# Mutating a minibinder against a cupin

The target is a cupin from Alphaproteobacteria.

Target sequence: MSNLVTFSHDVNTLPEPTSRQPVAPELISGAAPNFRSWIQDLSFEGKVRSGIWEATPGLTQCLKPKTYEYCLLLEGAVEITEEGVGSTIYRKGDCFALKPGFTGTWKTLETLKKFYVAVTLD

Starting binder: EPFTPSEQRFLEALQNDPAREYLRSLAREKRAGVPFPDDDLASLLDFYELLMEKVRRRRRRRQ

Predicted starting complex, target first:
Amino acid sequence: MSNLVTFSHDVNTLPEPTSRQPVAPELISGAAPNFRSWIQDLSFEGKVRSGIWEATPGLTQCLKPKTYEYCLLLEGAVEITEEGVGSTIYRKGDCFALKPGFTGTWKTLETLKKFYVAVTLD
Amino acid sequence: EPFTPSEQRFLEALQNDPAREYLRSLAREKRAGVPFPDDDLASLLDFYELLMEKVRRRRRRRQ
């Protein structure tokens, strides 16, 4: 058994993802995007999760009450709006973190893929 | 303590039966141990549960 995990940024080398389209209340307005998720590692009984997530254009709520999530944007573009603060556009090569308590919106501008590491508290 | 814009948007969506039933179904699946397809859906449910706690607290304070 190995405790070294190799991640792939190429989804064509990964098993079939889970797919879904958000609905209200997650979907805010407009046509629903398509979300695909490739979980590549689970640690600490699932409290730490990492993998690739893909989204097509759309506008959804971004609500992380208990989760810290580091994101590296591999492709595409997103506009993230933090409630009461403002908006930032991230593109391929950018990285950012959503900290526990984050509330705002996620607007996928161009079909994107991100590598993420998420940690859920208590 | 007033509701934030995100909380208000969520509450407004919950005035419709389909949204309420969807979240109740997710809560049942979580209790049954059904894994969610991604983290965003799990976080959505976490937010919903915290929001419902806030609603109950506000109702108790008015009584």

Every structure and outcome here is a computer prediction, and none has been confirmed by experiment.

## Helix 3 and the other contact surfaces

With the starting binder as the current lead, what does A42→D in its third helix do?

Prediction: The mutant scores about level with the lead and is not kept. Neither side chain holds a steady contact with the target. Elsewhere, binder A19 meets target A24 and binder S43 hydrogen-bonds to target T67, to no clear benefit.

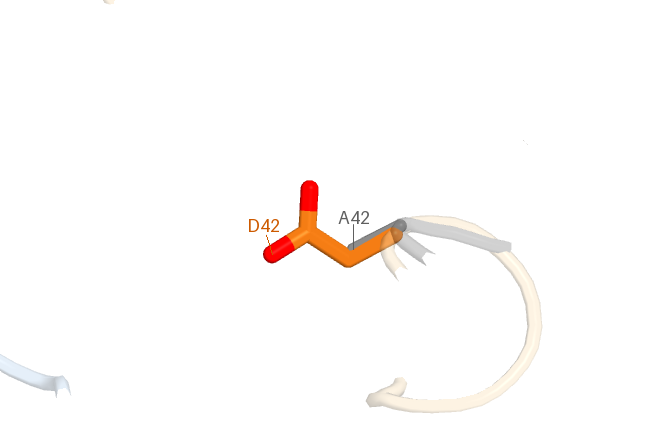
A42→D, with the old side chain gray and the new one orange; target residues, blue in close-ups, are too distant to appear. Only one of the repeated predictions is pictured each time, with dashes for its possible hydrogen bonds; the discussion ignores those that don't recur across predictions.

How does D39→E + F47→V, both in helix 3, compare?

Prediction: It scores far below the current lead and cannot be placed reliably on the target. D39 had a salt bridge to target R49, and F47 lay against target L63 and P65. Valine may be too small to cover that nonpolar patch, or the longer acid may fit poorly; the pair does not separate these possibilities.

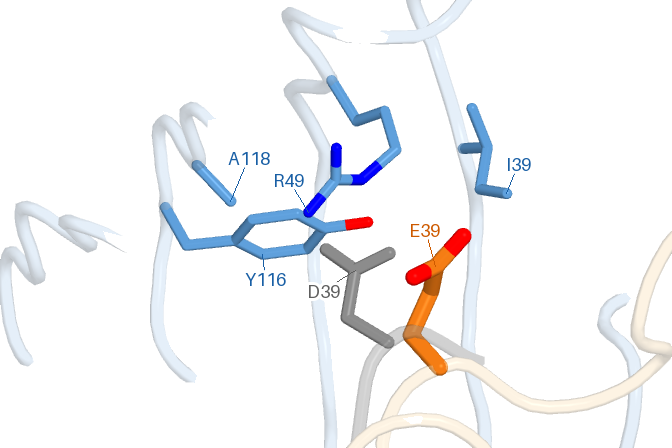
D39→E laid onto the earlier pose, with target I39, R49, Y116 and A118.

What follows from R9→M + L41→F, in helices 1 and 3?

Prediction: The score falls below the lead's. Methionine touches target I28 but gives up arginine's hydrogen bond to target Q61, while phenylalanine rests on target R20 as leucine did. The lost bond is a plausible cause, though the bulkier ring could also contribute.

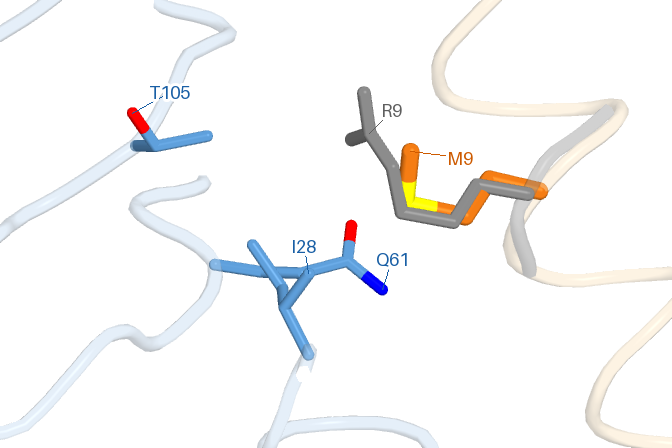
R9→M with target I28, Q61 and T105.

Suppose the mutations are P37→E + L41→R, in the loop before helix 3 and in the helix itself. What happens?

Prediction: The score hardly moves, and the lead stays. E37 still touches target T18 but lacks proline's backbone hydrogen bond to it. R41 lies against target R20 despite their shared positive charge, and binder D40 comes near the similarly charged target E26. These contacts do not explain why the pair is tolerated.

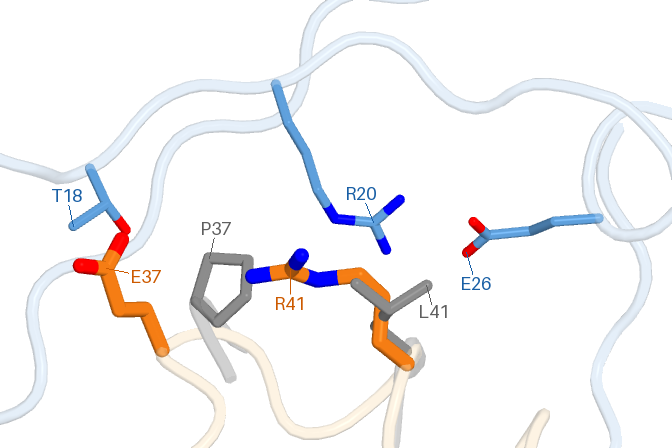
P37→E + L41→R with target T18, R20 and E26.

Where does P5→E + D40→N, in helices 1 and 3, place the binder?

Prediction: This mutant scores above the current lead and replaces it. D40 had a salt bridge to target K64 but sat close to the negative target E69. Neutral asparagine hydrogen-bonds to K64, perhaps retaining the partner while easing repulsion. E5 keeps proline's contact with target E83 and adds a backbone hydrogen bond, although it brings two acids together. Either mutation could account for the gain.

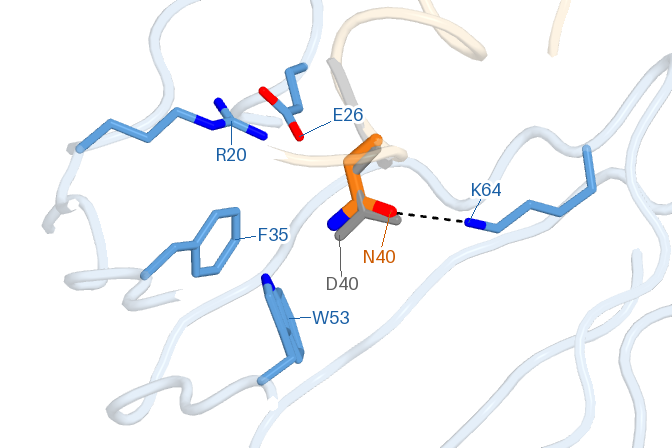
D40→N with target R20, E26, F35, W53 and K64.

## The loop and the patch around target P25

What is the effect of F10→Y + L41→Q, in helices 1 and 3?

Prediction: It roughly ties with the lead and is set aside. Tyrosine covers target P25 and L63 as phenylalanine did, and glutamine stays against target R20, suggesting that both sites accept some polarity. Binder L44 gains contact with target P25, while binder P37 loses its backbone bond to target T18.

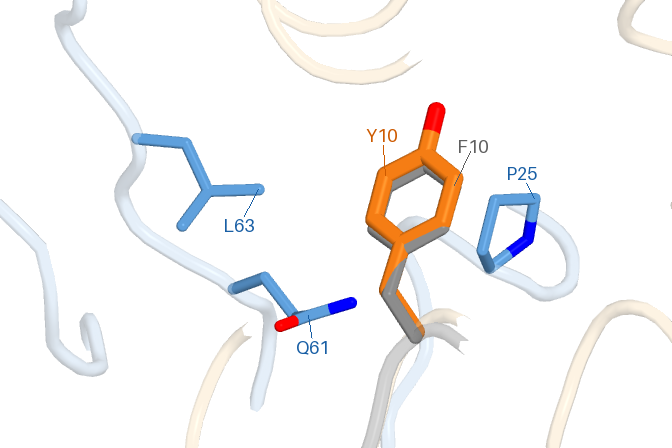
F10→Y with target P25, Q61 and L63.

How does the loop mutation P37→E fare on its own?

Prediction: It lands far below the current lead, with no dependable pose. Proline's backbone had bonded to target T18, and its rigid ring may help shape the loop. Yet glutamate was tolerated alongside L41→R in the starting binder, so its cost seems to depend on the surrounding sequence.

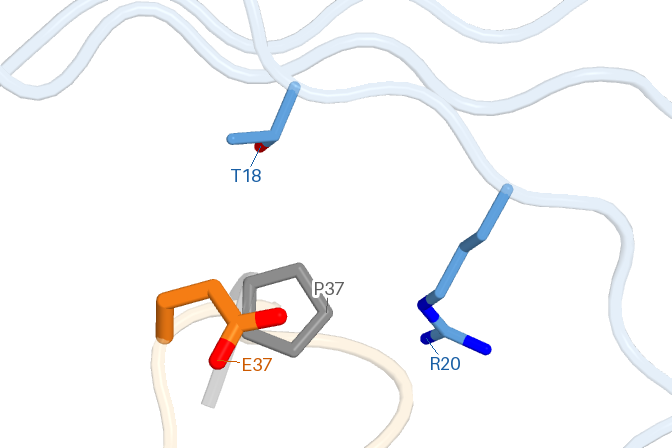
P37→E laid onto the earlier pose, with target T18 and R20.

What about P35→L, in the same loop?

Prediction: The score is essentially unchanged, so proline stays. Leucine reaches target L42, where proline had no lasting contact, and binder D38 leans on target W53 instead of R20. The backbone bond from binder P37 to target T18 disappears, so gains and losses may cancel.

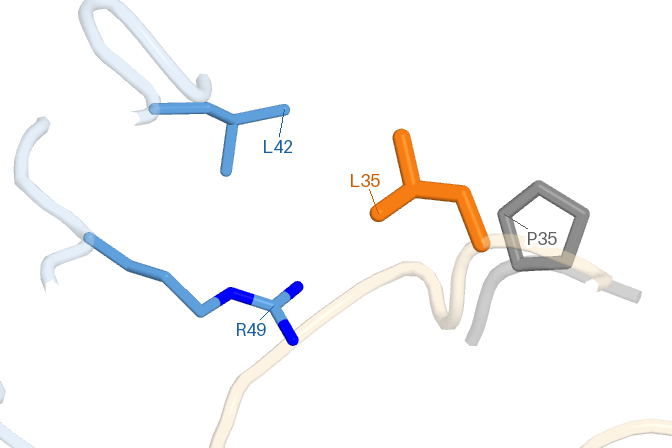
P35→L with target L42 and R49.

How does the binder respond to L23→K + L44→M, in helices 2 and 3?

Prediction: The mutant scores far below the lead. L23 rested on target P25, whereas lysine finds no stable partner. M44 keeps the contact with target E26 and extends to P25 and L63, and binder Y22 also reaches P25. Replacing a nonpolar contact with a charge is a likely cost, but M44 may share responsibility.

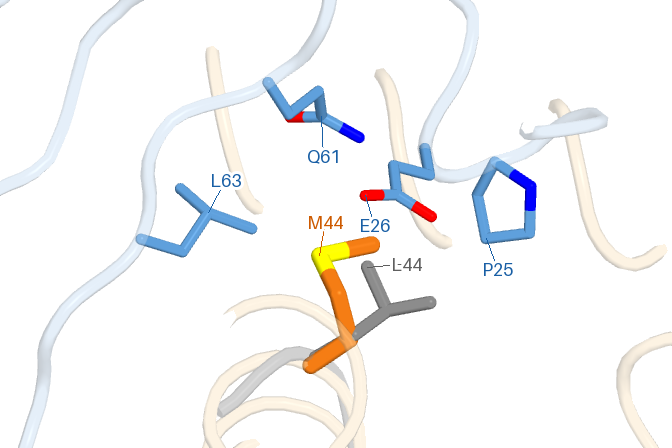
L44→M with target P25, E26, Q61 and L63.

And if the only mutation is L23→M?

Prediction: Scoring above the current lead, this mutant takes its place. Methionine sits on target P25 just as leucine did, and binder R9 loses some packing against target Q61. The flexible, nonpolar chain may fit the proline ring better, though the contacts show no obvious gain.

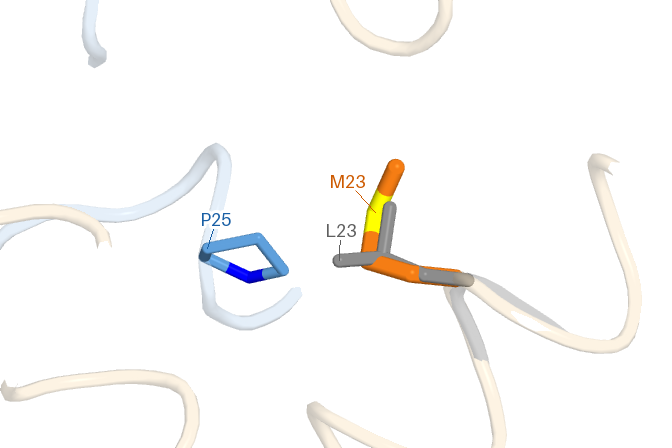
L23→M with target P25.

With M23 in place, what does P37→E do?

Prediction: The score drops far below the lead's. The binder shifts on the target, and position 37 leaves target T18, backbone bond included, for target P65. This again suggests that proline helps seat the loop in this sequence context.

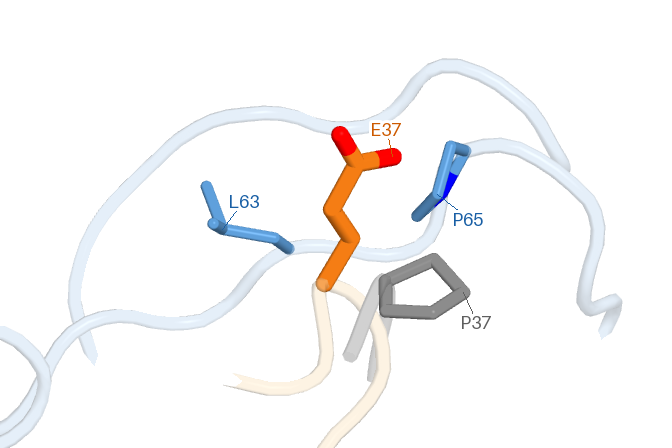
P37→E with target L63 and P65, the old binder laid onto the new pose.

How does P35→L compare on this same lead?

Prediction: The two score about alike, and the mutation is dropped. Unlike proline, leucine grazes target L42 and R49. Binder P37 gains a backbone bond to target S37, while binder D38 no longer lies against target R20, apparently an even trade.

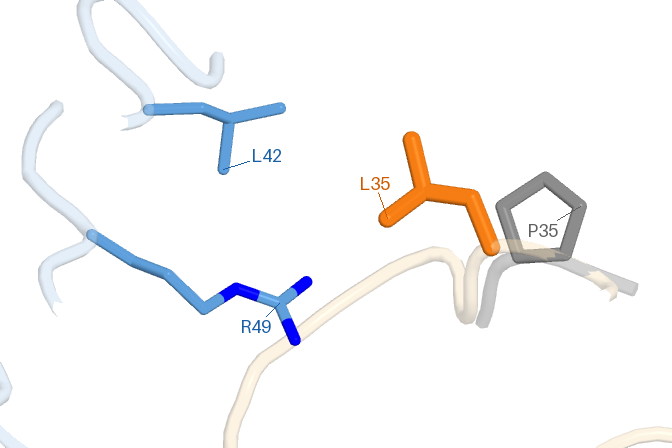
P35→L with target L42 and R49.

## In and around the helical contacts

What comes of P18→S + A42→D, in helices 2 and 3?

Prediction: The pair scores above the current lead, and both mutations are carried forward. Neither position steadily touches the target before or after, so contacts do not explain the result. An effect on helix shape or overall charge is possible. A42→D alone made little difference, but on a different lead, so the credit cannot simply go to S18.

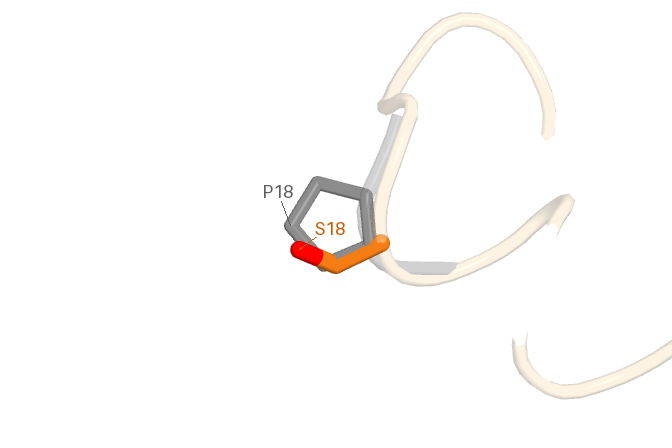
P18→S, with no target residue near enough to draw.

What does D39→N in helix 3 change?

Prediction: The mutant scores on a par with the lead and is not adopted. Asparagine forfeits the salt bridge to target R49 but hydrogen-bonds to target E69, formerly a like-charged neighbor. Binder D42 now pairs with R49, which may compensate. In the loop, binder P37 gains a backbone bond to target S37, and binder D38 loses packing against target R20.

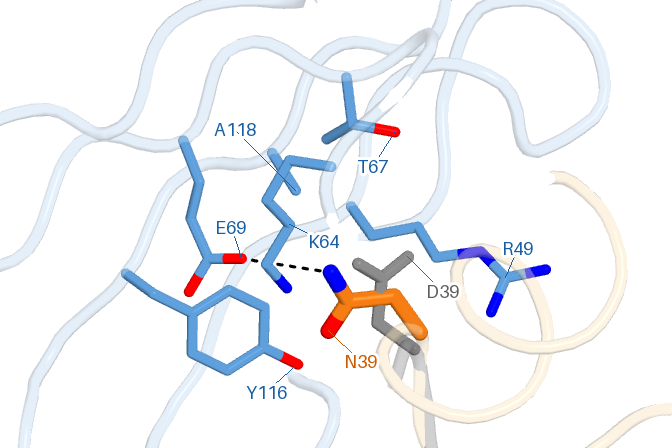
D39→N with target R49, K64, T67, E69, Y116 and A118.

Where does F10→M in helix 1 fall?

Prediction: It scores close to the lead, which is retained. Methionine keeps the contact with target P25 but not L63. Meanwhile binder R9 settles against target Q61 and binder F47 against target T103. An aromatic ring appears dispensable at position 10.

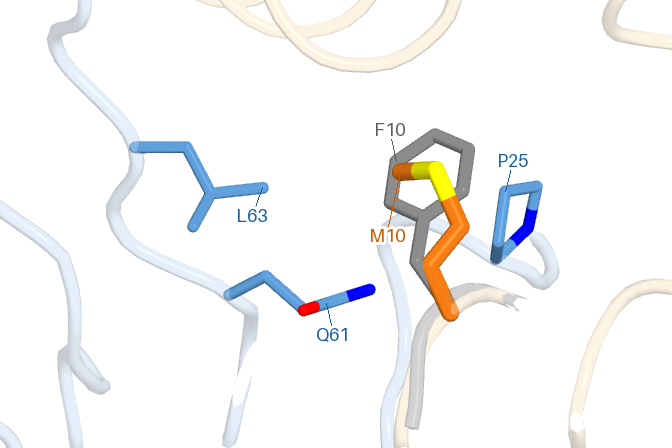
F10→M with target P25, Q61 and L63.

What results from P35→L + L41→T, in the loop and helix 3?

Prediction: The score is neither clearly above nor below the lead's, so neither mutation is kept. L35 gains contact with target L42, while the shorter T41 only brushes target R20. Binder F36, P37 and D38 form hydrogen bonds to target R49, S37 and W53, respectively. These may offset the loss of P37's bond to target T18 and binder D39's salt bridge to R49.

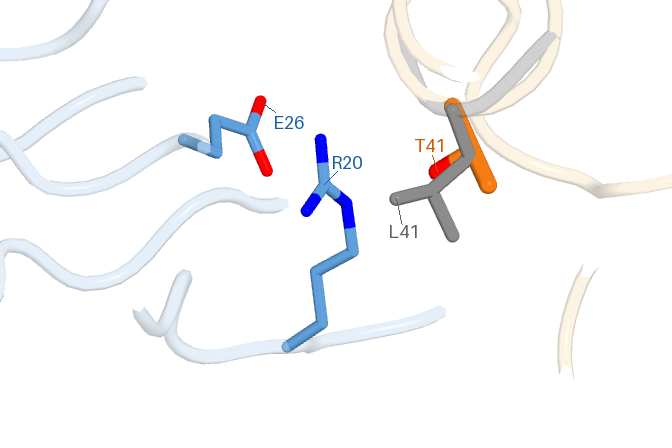
L41→T with target R20 and E26.

## The whole interface

The best design carries P5→E + P18→S + L23→M + D40→N + A42→D. It scores far above the starting binder, and its interface is predicted with confidence.

Final binder: EPFTESEQRFLEALQNDSAREYMRSLAREKRAGVPFPDDNLDSLLDFYELLMEKVRRRRRRRQ

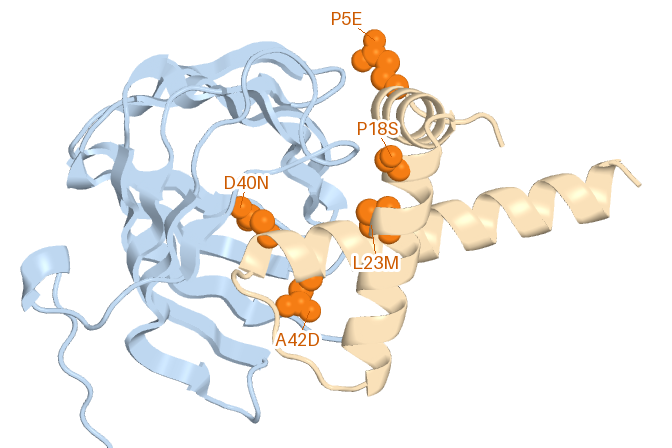
The final complex, with the target pale blue, the binder pale orange and the side chains that differ from the start as orange spheres.

The predictions favor nonpolar cover for target P25, L63 and P65, supplied by binder F10, A13, M23, F47 and L50. Methionine is preferred to leucine at position 23, while position 10 also accepts tyrosine or methionine.

Around that patch, the favored design offers polar partners: binder E5 and S6 for target E83, R9 for target Q61, D38 for target R20, D39 for target R49 and a neutral N40 for target K64. Asparagine also serves at binder position 39 when D42 is present. Proline is the safer choice at 37, beside target T18, whereas positions 35 and 41 are fairly tolerant.

The predictions argue against introducing P37→E alone. They also disfavor L23→K + L44→M, D39→E + F47→V and R9→M + L41→F. Those pairs leave individual blame uncertain, but suggest caution about adding charge to the nonpolar contacts, shrinking their side chains, or removing the hydrogen bond to target Q61.